Student: The target is an ANTAR domain-containing protein from Jatrophihabitans: MDTNEMLELSQEFALLAAELHGDGDNQAALRRLVELAVKHVEGCGWASITAVRGGQGHSVAISDEVAQQVDDLQYKFGEGPCMAAAENASDYLLFDITDEPRWPRFTEAAAEQTPVRSVLAFQLAAGRAVALNLYADQRGAFSSDAIDTATIFAAQASCLIALNEAEDQATNLEAALESSRAIGVALGVLMSARKVTQEQAFALLRVASQNLHRKLRTVAAEVVETGTLPDLPEPKPAKTAEGSGSTRSTRSTAGAVSLDVSTR
The starting design is an 84-residue minibinder: SEEEREKLFEELKEVVKEIAKEYKENGKSHKEFFINFMNEQGKELFEKVKKKLKKELKNMSDKKIFVILMKMKTKLFFFGLELL

Backbone model:
Amino acid sequence: MDTNEMLELSQEFALLAAELHGDGDNQAALRRLVELAVKHVEGCGWASITAVRGGQGHSVAISDEVAQQVDDLQYKFGEGPCMAAAENASDYLLFDITDEPRWPRFTEAAAEQTPVRSVLAFQLAAGRAVALNLYADQRGAFSSDAIDTATIFAAQASCLIALNEAEDQATNLEAALESSRAIGVALGVLMSARKVTQEQAFALLRVASQNLHRKLRTVAAEVVETGTLPDLPEPKPAKTAEGSGSTRSTRSTAGAVSLDVSTR
Amino acid sequence: SEEEREKLFEELKEVVKEIAKEYKENGKSHKEFFINFMNEQGKELFEKVKKKLKKELKNMSDKKIFVILMKMKTKLFFFGLELL
């Protein structure tokens, strides 16, 4: 790669970042980056980005159908350089897949079913199960110069993946904060309706959540929406000995659970 | 040297910390921070690295220099992103 190509790459990355301004699409940016990697990495025919969750891989971005096919073989067998790069936080170079002993099910299928003969896989971020995958139709296609160019794309892809995850974490935090507010409102509703302490109202919410096999925040949201505790019927005075004031119960059938509202 | 790069990295982290604080205080998004890193701040950090490491870099090919700078920029971006 010469100096003019590095200037072109810098301009392409700057344009990619500028196009994300405002409501830009991170997935489109990853696809573009993968396509640029194929254009600029000497010998590279196809490329993709793999993410692994719970031992299952999927393609976040692909350059074309061949990249997807090679990715899918690795996912099918649960083995391969891209799966390994994502899971082991390591980089892998397969000089010739027909002479590669580490992943025999993958390499046998890939050699038979695809034009791919060499593979370069980069772990994209420490402790993250994401990899950049580069595929070529000739053995030994990735020279030292091509690997250097690919390293530049791996660095850029790592930044985009980190951005994507940071945005997801911010979204999840906002949802958690909204759930906490809903729980607080539900407690207030139950405290007023049942004439109980906050601790007692929380216990009511927990028992309903457990009996209904539903998350606490879901039950709380229903209390906010309806003013009542779902699936827990209001108690009827079967005995006069339990006349502890304005205690109310729901009409829930939550395993015939009677909630103690007299503590704290 | 590796020692010189690590020292420069620590100095640049202080610059990134100030930028991230400004973004956080002004409610700017992670995407806006990324875009700044790819455009204005990335160029400024790039020039600071070249200036500080001029002696070490003068005997390297342009591609090897670019690899070093992209790796350092990536680490600085990760550091800044965690501060948001």
Where do they meet?

Tutor: The binder's second and third helices lie across a largely helical target surface, including nonpolar A17, L20, I152, C159 and L163, and acidic D145 and D148. All structures and outcomes here are computed predictions, not laboratory measurements. Each mutant is compared with the template, the best design so far.

Student: True or false: binder mutation F34→K would outperform the template.

Tutor: False, it is predicted to do far worse. F34, in helix 2, nestles among target A17, L20, C159, L160 and L163. The mutant cannot be placed reliably, probably because burying a charge in that greasy patch is costly.

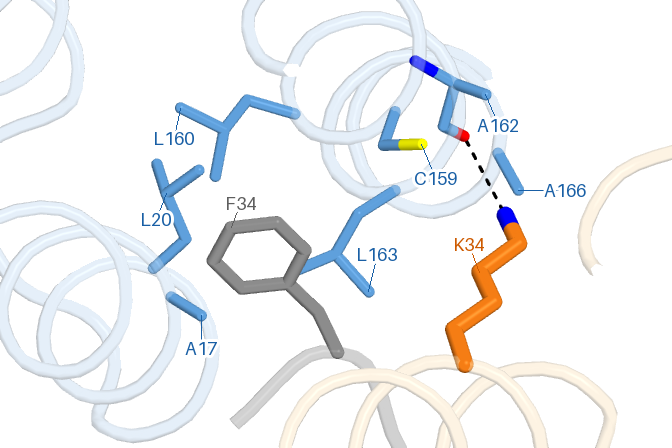
F34→K near target L20, L160 and L163, with the old side chain gray, the new one orange and target residues blue. Throughout, dashed lines are the polar contacts of just the one model drawn; a bond that most other predictions lack is treated as absent in the text.

Student: Would you expect N39→F, K63→V and T74→E together to help engagement?

Tutor: No, they should hinder it severely, leaving the docking uncertain. N39 only grazes target A14, but in helix 3, K63 forms a salt bridge with target D145 and T74 hydrogen-bonds to the backbone of target A155. Losing either could matter, though no mutation can be singled out.

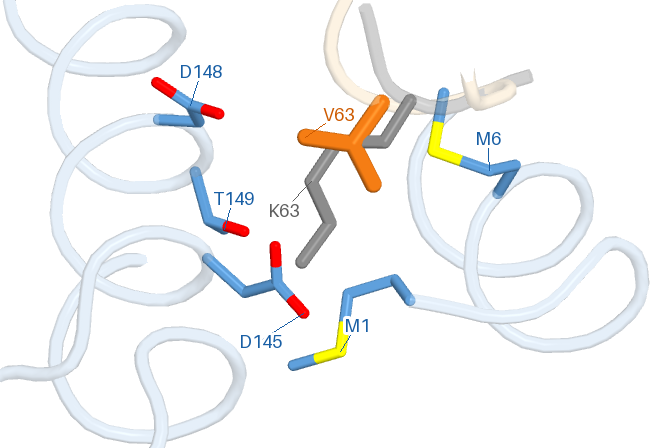
K63→V near target D145, D148 and T149.

Student: What is the expected outcome of M38→A, F66→W and F78→Y?

Tutor: Probably greatly diminished binding, with no dependable arrangement. In the template, M38 touches target F13, A17 and Q156, F66 meets target M6 and I152, and F78 meets target A125, S158 and A162. Shrinking one side chain while enlarging two may spoil the fit.

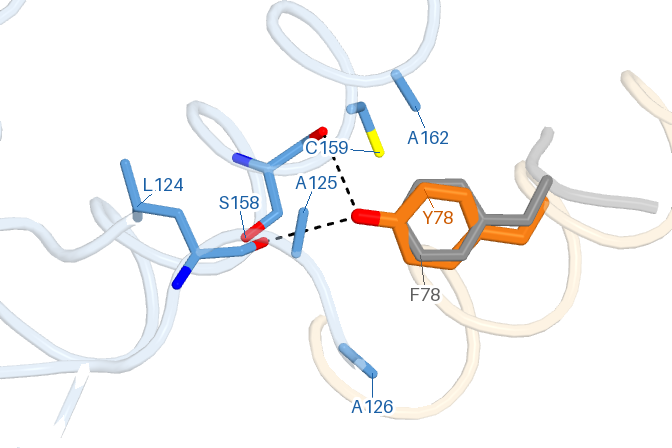
F78→Y near target A125, S158 and A162.

Student: How does M38→E change affinity?

Tutor: It probably raises it greatly. The glutamate, in helix 2, gives up target F13, keeps A17 and hydrogen-bonds to Q156. Binder K73 also gains a hydrogen bond to that glutamine, which suggests it favors polar partners. This mutant becomes the template.

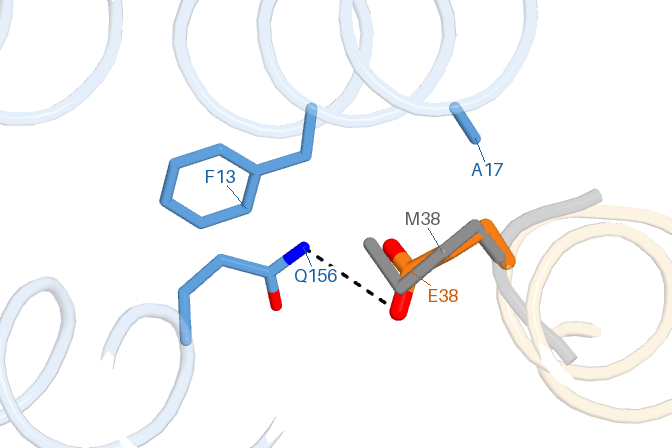
M38→E near target F13, A17 and Q156.

Student: Is binding worse or better with K64→N?

Tutor: Much worse, in the prediction. K64, in helix 3, forms a salt bridge with target D148. Neutral asparagine cannot supply that charge pairing, which may be why no convincing complex emerges.

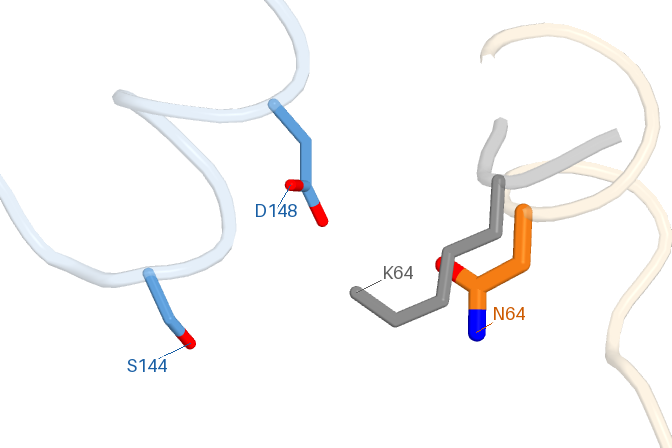
K64→N near target S144 and D148.

Student: Rate K63→F as a modification.

Tutor: Very harmful, most likely. The template's lysine makes salt bridges with target E5 and D145 and a hydrogen bond to T149. Phenylalanine still lies against target M6, D145 and D148 but makes none of those bonds, and binder M70 and K73 lose hold of target Q156. Mere contact seems a poor substitute for polar bonding here.

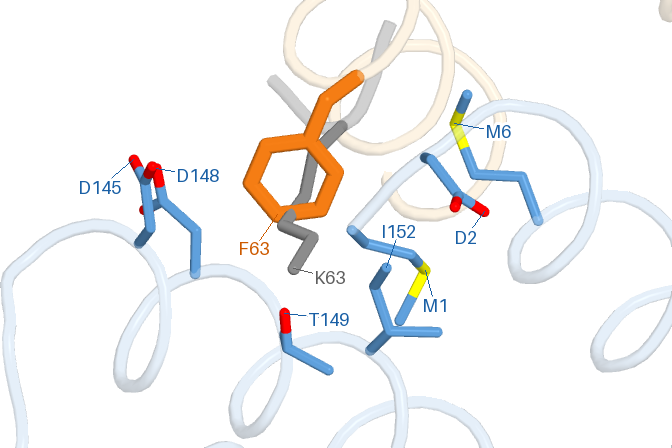
K63→F near target M6, D145 and T149.

Student: True or false: K43→Q, K63→F and E82→K together would outperform the template.

Tutor: False, they are expected to underperform. The bonds from position 63 vanish again, as does binder D62's hydrogen bond to target T3. Q43 only brushes target S10 and A14, and position 82 stays clear of the target. The drop is smaller than with K63→F alone, possibly helped by binder K71 newly meeting target T151.

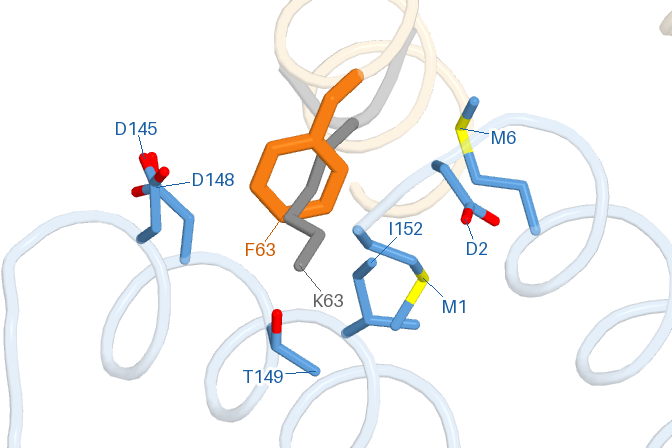
K63→F near target D145, D148 and T149.

Student: Would you expect K64→A to help engagement?

Tutor: No, it should hinder it. The salt bridge to target D148 disappears, and binder K31 and I35 slip from target L163 and A17, respectively. Both replacements of K64 suggest its charge matters. Alanine may cost less than asparagine because it suits helices better.

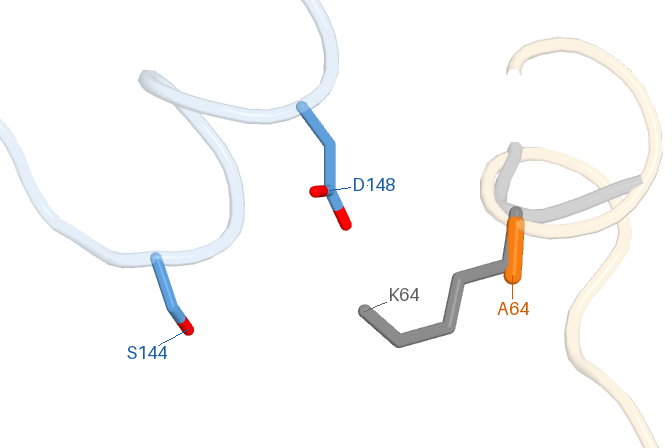
K64→A near target S144 and D148.

Student: What is the expected outcome of F34→I, F66→Y and L81→W?

Tutor: Probably much weaker binding, with no trustworthy placement. All three alter nonpolar contacts: F34 in the target's leucine patch, F66 against target M6 and I152, and L81 against target A162 and A166. Shape may matter as well as greasiness, but the effects cannot be separated.

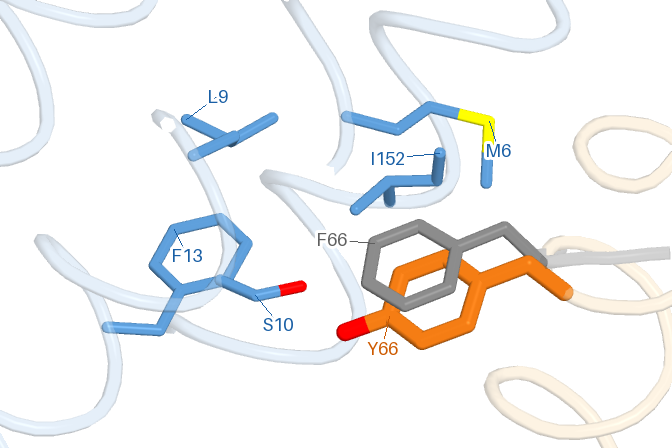
F66→Y near target M6, F13 and I152.

Student: How do F34→Y, K50→F and F78→Q change affinity?

Tutor: They probably raise it. Y34 keeps most of the old ring's neighbors and adds a hydrogen bond to target Q156. Position 50, in helix 2, previously had no lasting contact and now rests on target M6. Q78 only skims target S158 and A162, while binder N39 gains a hydrogen bond to the backbone of target A14. No mutation earns the credit alone, and all three join M38→E in the template.

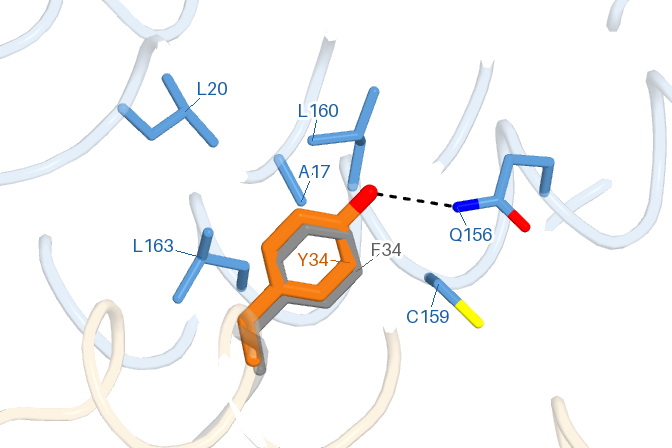
F34→Y near target L20, Q156 and L163.

Student: Is binding worse or better with K63→F on this template?

Tutor: Far worse, as modelled, and the binder's position becomes unclear. Here K63 pairs with target D145 and hydrogen-bonds to T149, and a phenyl ring can do neither.

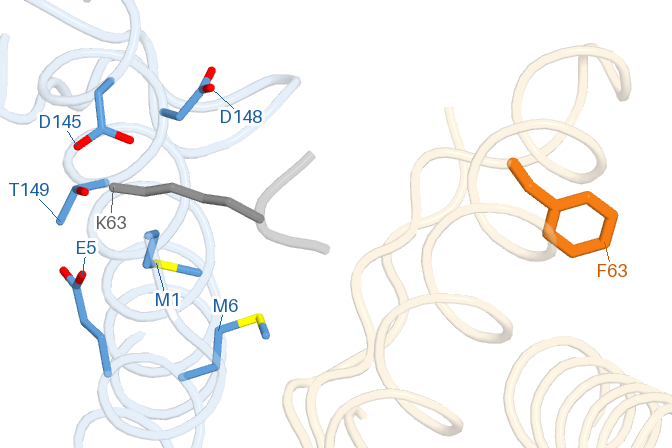
K63→F laid onto the template's pose, near target D145 and T149.

Student: Rate K63→F, F77→I and E82→K together.

Tutor: Most likely very harmful, with no credible docking. F77 normally covers target C159 and L163, while E82 makes no lasting contact. Since K63→F alone does similar damage, this says little about the other two.

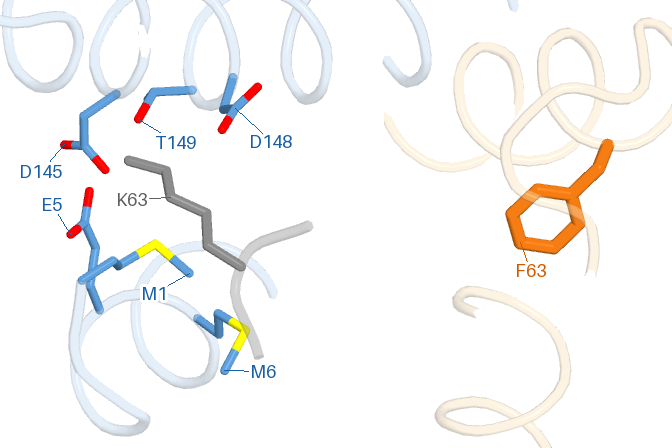
K63→F laid onto the template's pose, near target D145 and D148.

Student: True or false: K63→R would outperform the template.

Tutor: False, it is predicted to fall far short, with its placement unresolved. Arginine keeps the positive charge, so charge alone appears insufficient. Its broader tip may fit poorly among target M1, D145 and T149.

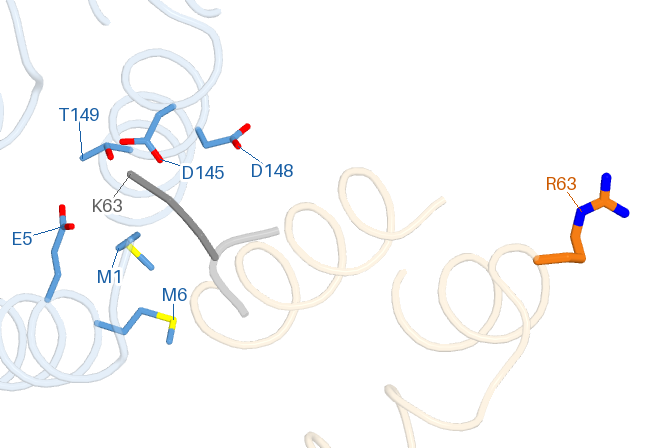
K63→R laid onto the template's pose, near target M1, D145 and T149.

Student: Would you expect R5→V to help engagement?

Tutor: No, it should hinder it greatly, and no reliable complex appears. R5, in helix 1, has no persistent contact with the target, so contacts don't explain this. Valine might destabilize the binder's own helix.

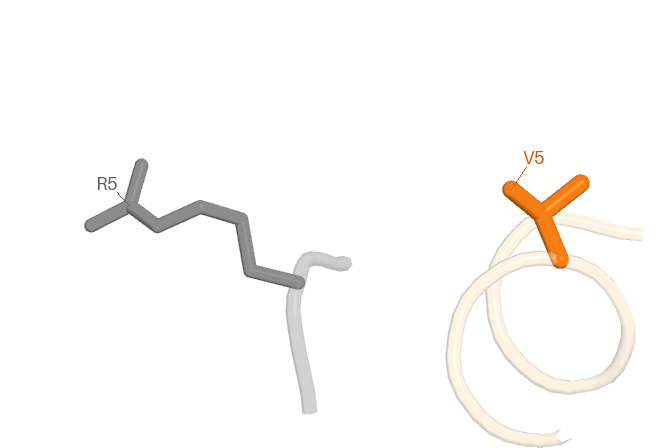
R5→V laid onto the template's pose, with no target residue close enough to draw.

Student: What is the expected outcome of E4→F, K43→Q and K63→F?

Tutor: Probably sharply diminished binding, again without a settled pose. Neither E4 nor K43 holds the target in the template, and losing K63's bonds to target D145 and T149 could suffice to explain it.

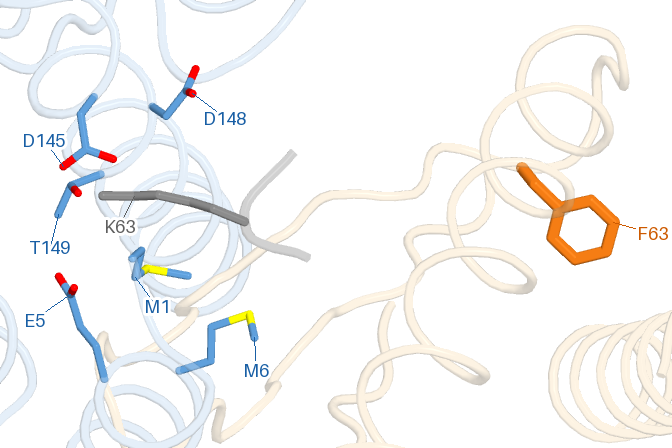
K63→F laid onto the template's pose, near target M1, D145 and T149.

Student: Which design is best overall?

Tutor: The one carrying F34→Y, M38→E, K50→F and F78→Q, which has a confidently modelled interface and is predicted to bind far better than the start: SEEEREKLFEELKEVVKEIAKEYKENGKSHKEFYINFENEQGKELFEKVFKKLKKELKNMSDKKIFVILMKMKTKLFQFGLELL

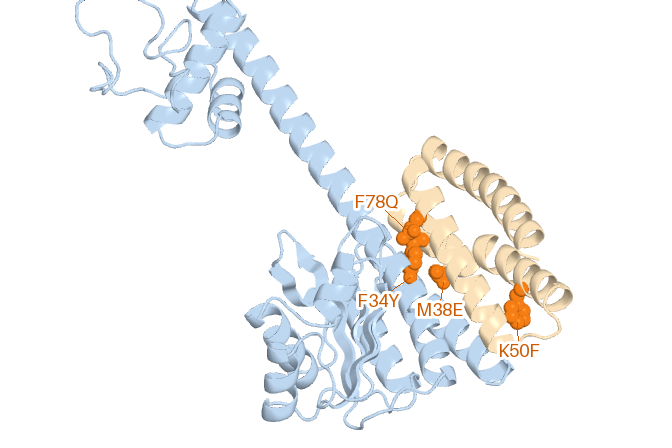
The final complex, with the target pale blue, the binder pale orange and side chains that differ from the start as orange spheres.

Student: So what does this target want from a binder?

Tutor: The predictions favor a nonpolar center with well-placed polar partners. The clearest evidence supports glutamate at binder position 38, bonding to target Q156, and lysines at 63 and 64, pairing with target D145 and D148. Position 34 suits an aromatic ring against target L20, L160 and L163. Tyrosine there, also reaching Q156, is favored in combination with F50 and Q78.

Binder F66, V67, M70, F77 and L81 supply nonpolar contact along the target's I152 to A166 stretch, and T74 bonds to its backbone, though none is tested alone. Avoid lysine at 34, replacing either lysine at 63 or 64, even with arginine at 63, and assuming that a position outside the interface, such as 5, is free to change.